# Side chains and backbone at a nanobody interface with a ThiamineS protein

The site considered here, on a ThiamineS protein from Syntrophomonadaceae, sets a strand edge beside helical turns and loops. A binder must satisfy exposed backbone groups while covering nonpolar side chains and accommodating nearby charges. Nothing here has been tested in an assay: the structures and all effects on binding are computed predictions.

Target sequence: MQVTYKVIGELKKKVVPDSGDINLPAGATVGQLVAGLGLPDDLHLVAVVDGRRYKQSDVLQDGQEVVLVLPSVGG

Starting nanobody: QVQLQESGGGLVQAGGSLRLSCAASGNSISNKSAGWYRQAPGKERELVAGINSLGWTGYADSVKGRFTISRDNAKNTVYLQMNSLKPEDTAVYYCAVSLNPSLVLGRGYDYWGQGTQVTVSS

Residues are numbered sequentially along each chain, without an antibody numbering scheme. Initially, the binder's CDR2 loop runs along target strand residues D21 to L24, while CDR3 reaches target Y5, V16, P17, I22 and G36. In the framework, L47 rests on target P17, D61 hydrogen-bonds to S19, and K64 forms a salt bridge with D21. Each step modifies the best design so far and is judged against it.

## 1. W56T

W56T, applied to this binder, yields predicted binding equivalent to that of the starting design. The CDR2 tryptophan covers target L24, P25 and Q32, whereas threonine reaches only L24, and binder L105 loses contact with target I22. The large ring appears dispensable, but with nothing gained, W56 stays.

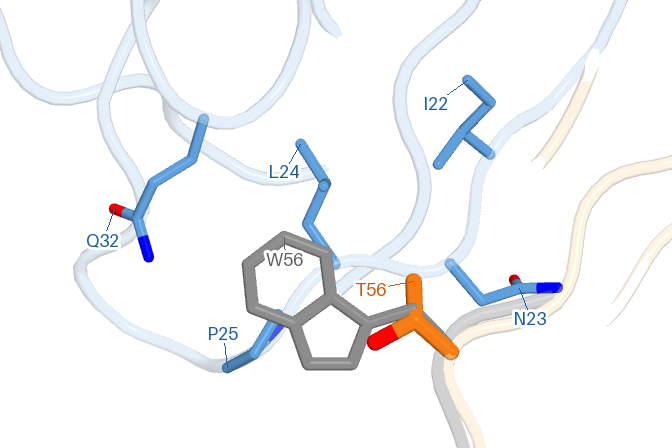
W56T beside target L24, P25 and Q32, with the old side chain gray, the new one orange and target residues blue. In every panel, a dashed line is a polar contact in that particular model; the text follows the consensus of the predictions, so the two can differ.

## 2. W56Y

W56Y seems to diminish predicted affinity. Tyrosine retains only target P25, and binder L105 again leaves target I22. Since threonine keeps L24 and is tolerated, covering that leucine may matter more than aromatic character. W56 is retained.

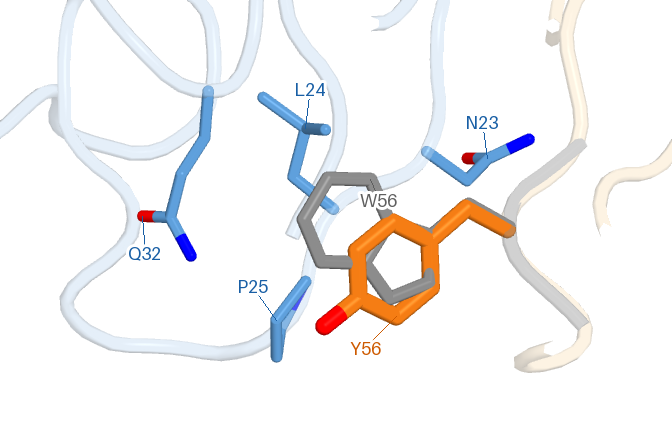
W56Y near target L24, P25 and Q32.

## 3. Y109W

Y109W may render the binder more potent at binding the target, according to the prediction. Neither residue at this CDR3 position touches the target steadily, but binder R107 now lies against target K14. The larger ring perhaps acts indirectly, by positioning the loop. W109 is carried forward.

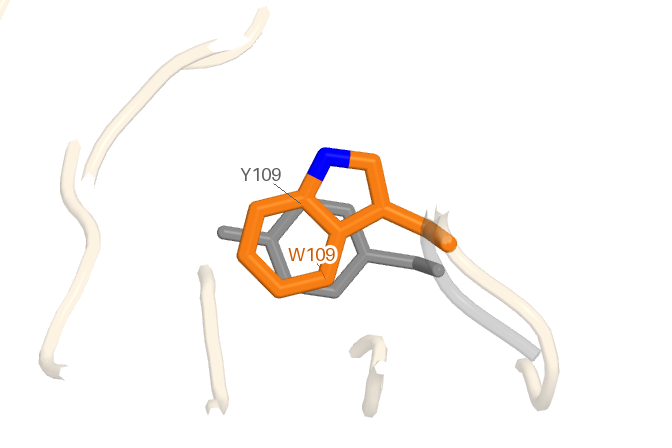
Y109W, with no target residue close enough to be drawn.

## 4. T57S, V104L and L105T

In this binder, T57S, V104L and L105T together sharply reduce predicted binding, and the complex can no longer be modelled reliably. Beforehand, CDR2 residue T57 hydrogen-bonds to target N23. In CDR3, V104 contacts target I22 and G36, L105 covers Y5, P17 and I22, and both form backbone hydrogen bonds with G36. A shorter, polar threonine could leave that patch poorly covered, but the replacements cannot be judged separately. All are discarded.

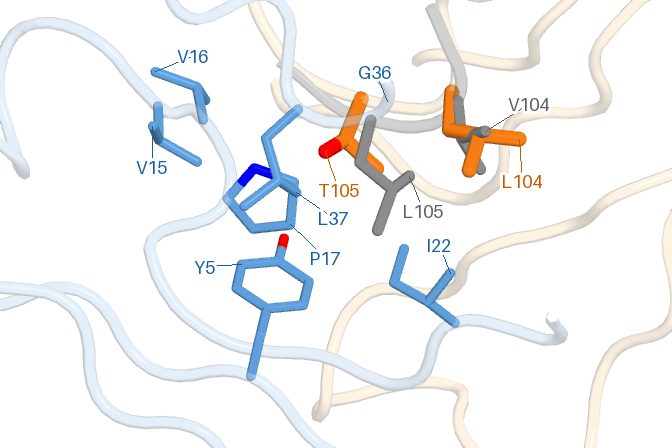
L105T and V104L near target Y5, P17, I22 and G36.

## 5. S102T

S102T, applied to this binder, yields a tighter predicted complex. The CDR3 serine only grazes target A35 and G36, whereas threonine hydrogen-bonds to the A35 backbone. Its branching methyl group plausibly holds the hydroxyl toward the helix. T102 joins the best design so far.

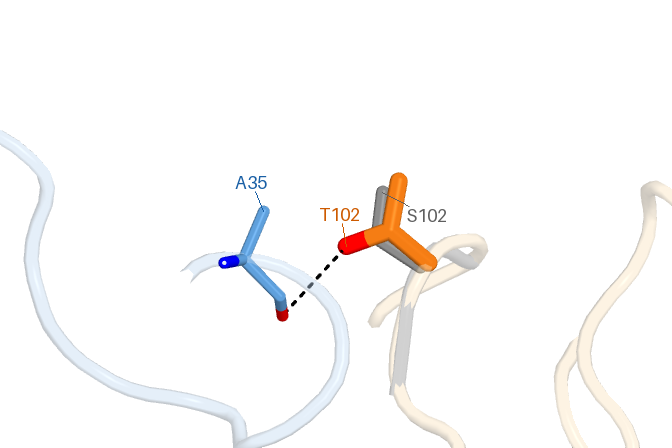
S102T beside target A35.

## 6. N31D, L54E and V104I

N31D, L54E and V104I together seem to enhance predicted affinity. Binder positions 31 in CDR1 and 54 in CDR2 make no lasting target contact before or after becoming acidic. I104 preserves valine's packing on target I22 and G36 and its backbone bond to G36. Its extra carbon may improve the fit, although this step alone cannot assign credit. All three are kept.

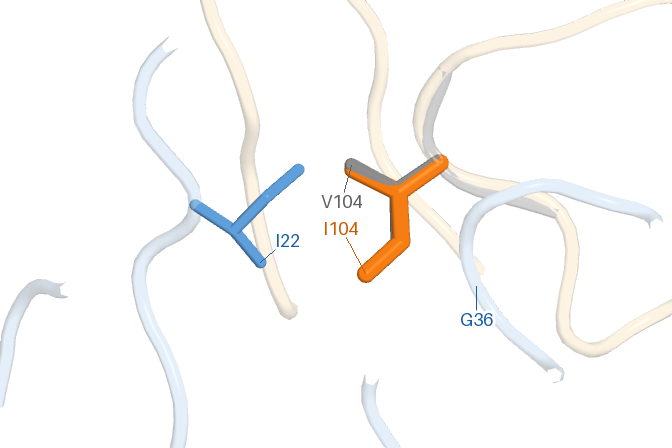
V104I against target I22 and G36.

## 7. G58N, L103N and I104L

G58N, L103N and I104L together may render the binder far less potent, as the prediction finds no dependable binding arrangement. Originally, G58 in CDR2 skims target D21 and I22, L103 in CDR3 brushes A35 through G38, and I104 sits on I22 and G36. Added bulk, added polarity or shifted branching could each be responsible. None is adopted.

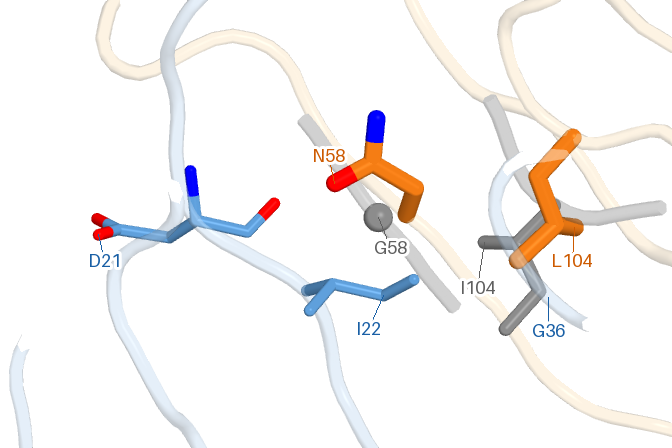
I104L and G58N near target D21, I22 and G36.

## 8. G58N

In this binder, G58N alone greatly reduces predicted binding, again leaving the complex uncertain. The glycine lies between binder T57 and Y59, whose backbones pair with target N23 and D21, so a side chain here probably crowds the paired strands. This replacement would suffice to explain step 7, leaving its companions unjudged. G58 stays.

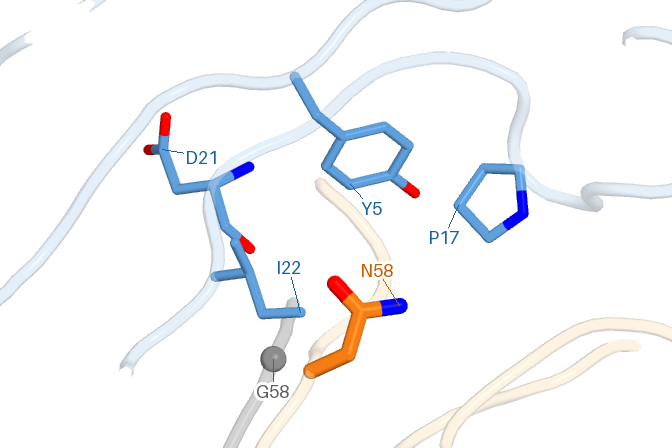
G58N near target Y5, P17, D21 and I22.

## 9. W56Y, T102Y and I104N

W56Y, T102Y and I104N, applied together, yield a much looser predicted binder with no well-defined placement. W56Y is already unfavorable alone. Tyrosine at 102 probably cannot reproduce threonine's short reach to the target A35 backbone, and asparagine at 104 would put an amide against nonpolar target I22. Their shares are unresolved, and all are dropped.

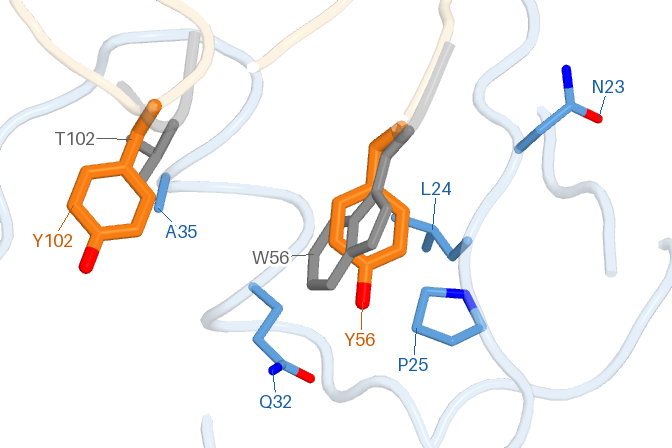
W56Y and T102Y, with the variant laid onto the earlier design's pose, near target L24, P25, Q32 and A35.

## 10. L103I

L103I seems to diminish predicted affinity. Isoleucine still brushes target A35, G36 and G38, but no longer L37. Although binder T102 gains packing on A35, G106 loses its backbone bond to target V16, and R107 stops packing on K14 and V16. Branching nearer the backbone may shift the rest of CDR3, so L103 remains.

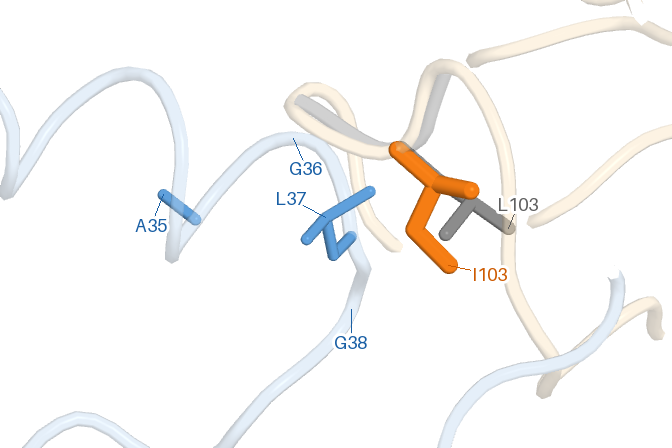
L103I beside target A35, G36, L37 and G38.

## 11. Y59F

Y59F may leave the binder about equally potent in the prediction. Either residue at this CDR2 position pairs with target D21 through the backbone, which suggests that the tyrosine hydroxyl contributes little. The best design so far keeps Y59.

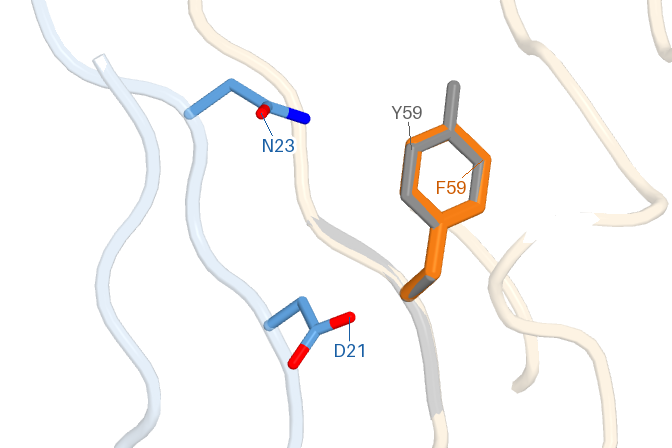
Y59F near target D21 and N23.

## 12. R107S

In this binder, R107S reduces predicted binding. The CDR3 arginine now hydrogen-bonds to the backbone of target K13 as well as lying along K14 and V16. Serine bonds to the K14 backbone instead but loses that packing, and binder G106 loses its bond to V16. A new contact between binder A60 and target P17 apparently cannot compensate, and R107 stays.

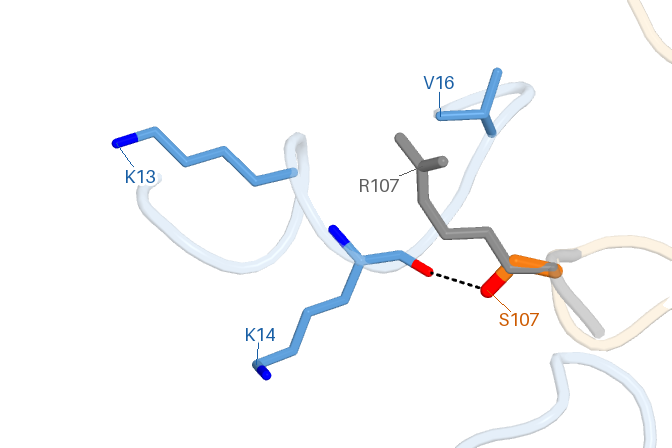
R107S beside target K13, K14 and V16.

## 13. G58R

G58R, applied to this binder, yields a far looser predicted complex whose geometry cannot be trusted. Arginine might seem suited to nearby target D21, yet it fares as asparagine does. The likely constraint is space against the target strand, and glycine is retained.

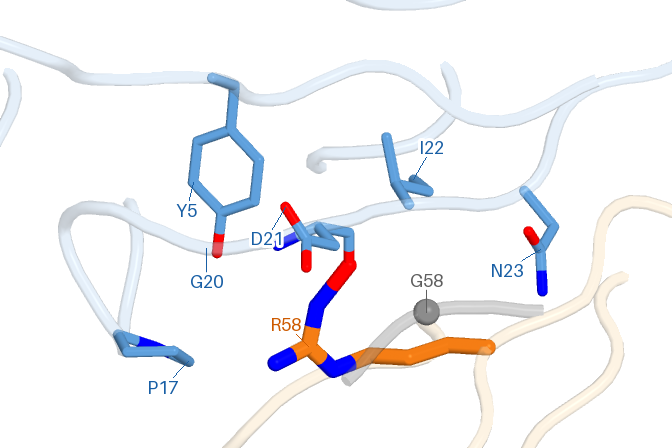
G58R near target P17, G20, D21 and I22.

## 14. G106V

G106V seems to diminish predicted affinity severely, and no credible complex emerges. This CDR3 glycine forms a backbone hydrogen bond with target V16. Valine may obstruct that close approach or disfavor a loop conformation open to glycine. The replacement is rejected.

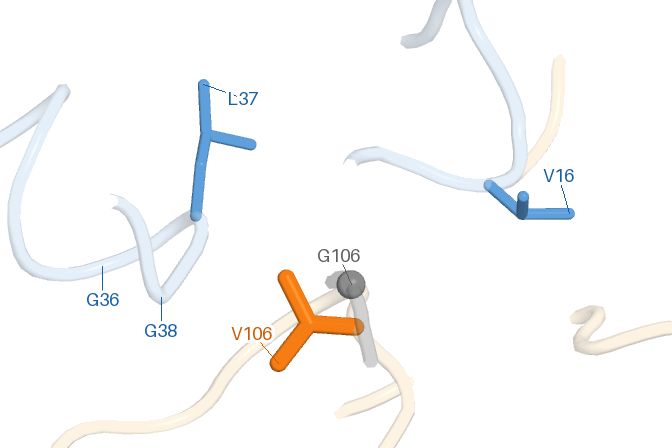
G106V near target V16, G36, L37 and G38.

## 15. I104V

I104V may render the binder less potent, by the same prediction. Valine keeps the packing on target I22 and G36 and the backbone bond to G36, so the contact partners do not explain the difference. Isoleucine presumably fills the space better. This reversal supports a contribution from I104 in step 6, and it is kept.

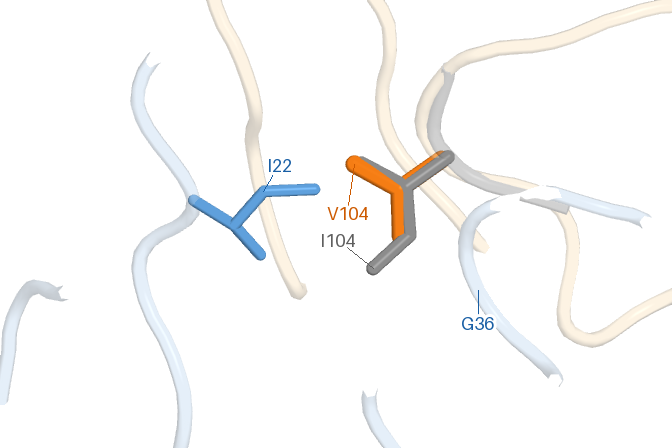
I104V against target I22 and G36.

## 16. R107T

In this binder, R107T reduces predicted binding. Threonine still touches target V16 but gives up both the K14 packing and the K13 backbone bond. Together with the serine result, this suggests that the position needs arginine's reach along with its hydrogen-bonding ability. R107 remains.

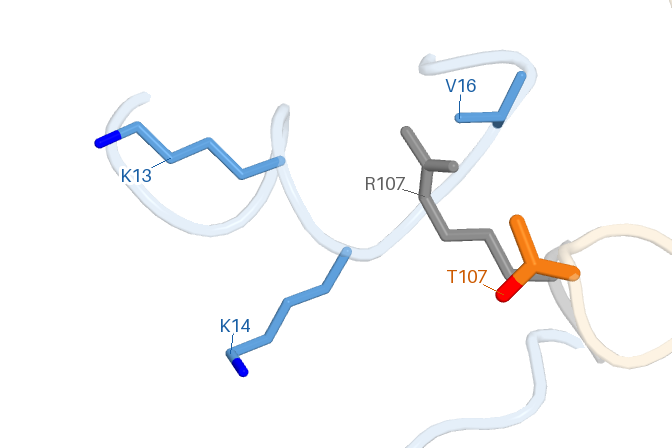
R107T beside target K13, K14 and V16.

## The resulting design and the preferences of the site

The best design overall comes from step 6 and carries N31D, L54E, S102T, V104I and Y109W. It is predicted to bind far better than the starting nanobody, through a confidently modelled interface.

Final sequence: QVQLQESGGGLVQAGGSLRLSCAASGNSISDKSAGWYRQAPGKERELVAGINSEGWTGYADSVKGRFTISRDNAKNTVYLQMNSLKPEDTAVYYCAVSLNPTLILGRGWDYWGQGTQVTVSS

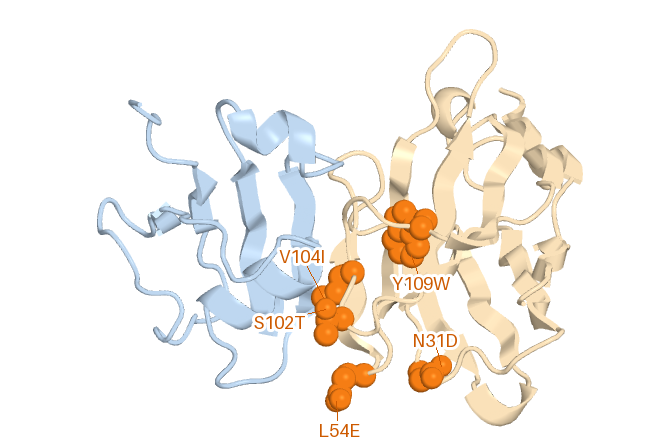
The final complex, with the target pale blue, the binder pale orange and side chains that differ from the start as orange spheres.

The predictions favor a binder whose backbone can approach this target closely. In CDR2, T57 and Y59 pair with target N23 and D21, with glycine between them, while framework K64 supplies a salt bridge to D21. The hydroxyl of Y59 appears optional, and position 56 accepts tryptophan or threonine, both of which cover target L24.

In CDR3, the predictions favor threonine at 102 for the target A35 backbone, leucine at 103, and isoleucine at 104 against I22 and G36. L105 covers the nonpolar patch of target Y5, P17 and I22, though it is never varied alone. Glycine at 106 meets target V16, arginine at 107 reaches K13 and K14, and tryptophan at 109 seems to help indirectly. The acidic residues at 31 and 54 have no demonstrated benefit of their own. The changes to avoid are added bulk at 58 or 106, tyrosine at 56, isoleucine at 103, and shorter side chains at 104 or 107.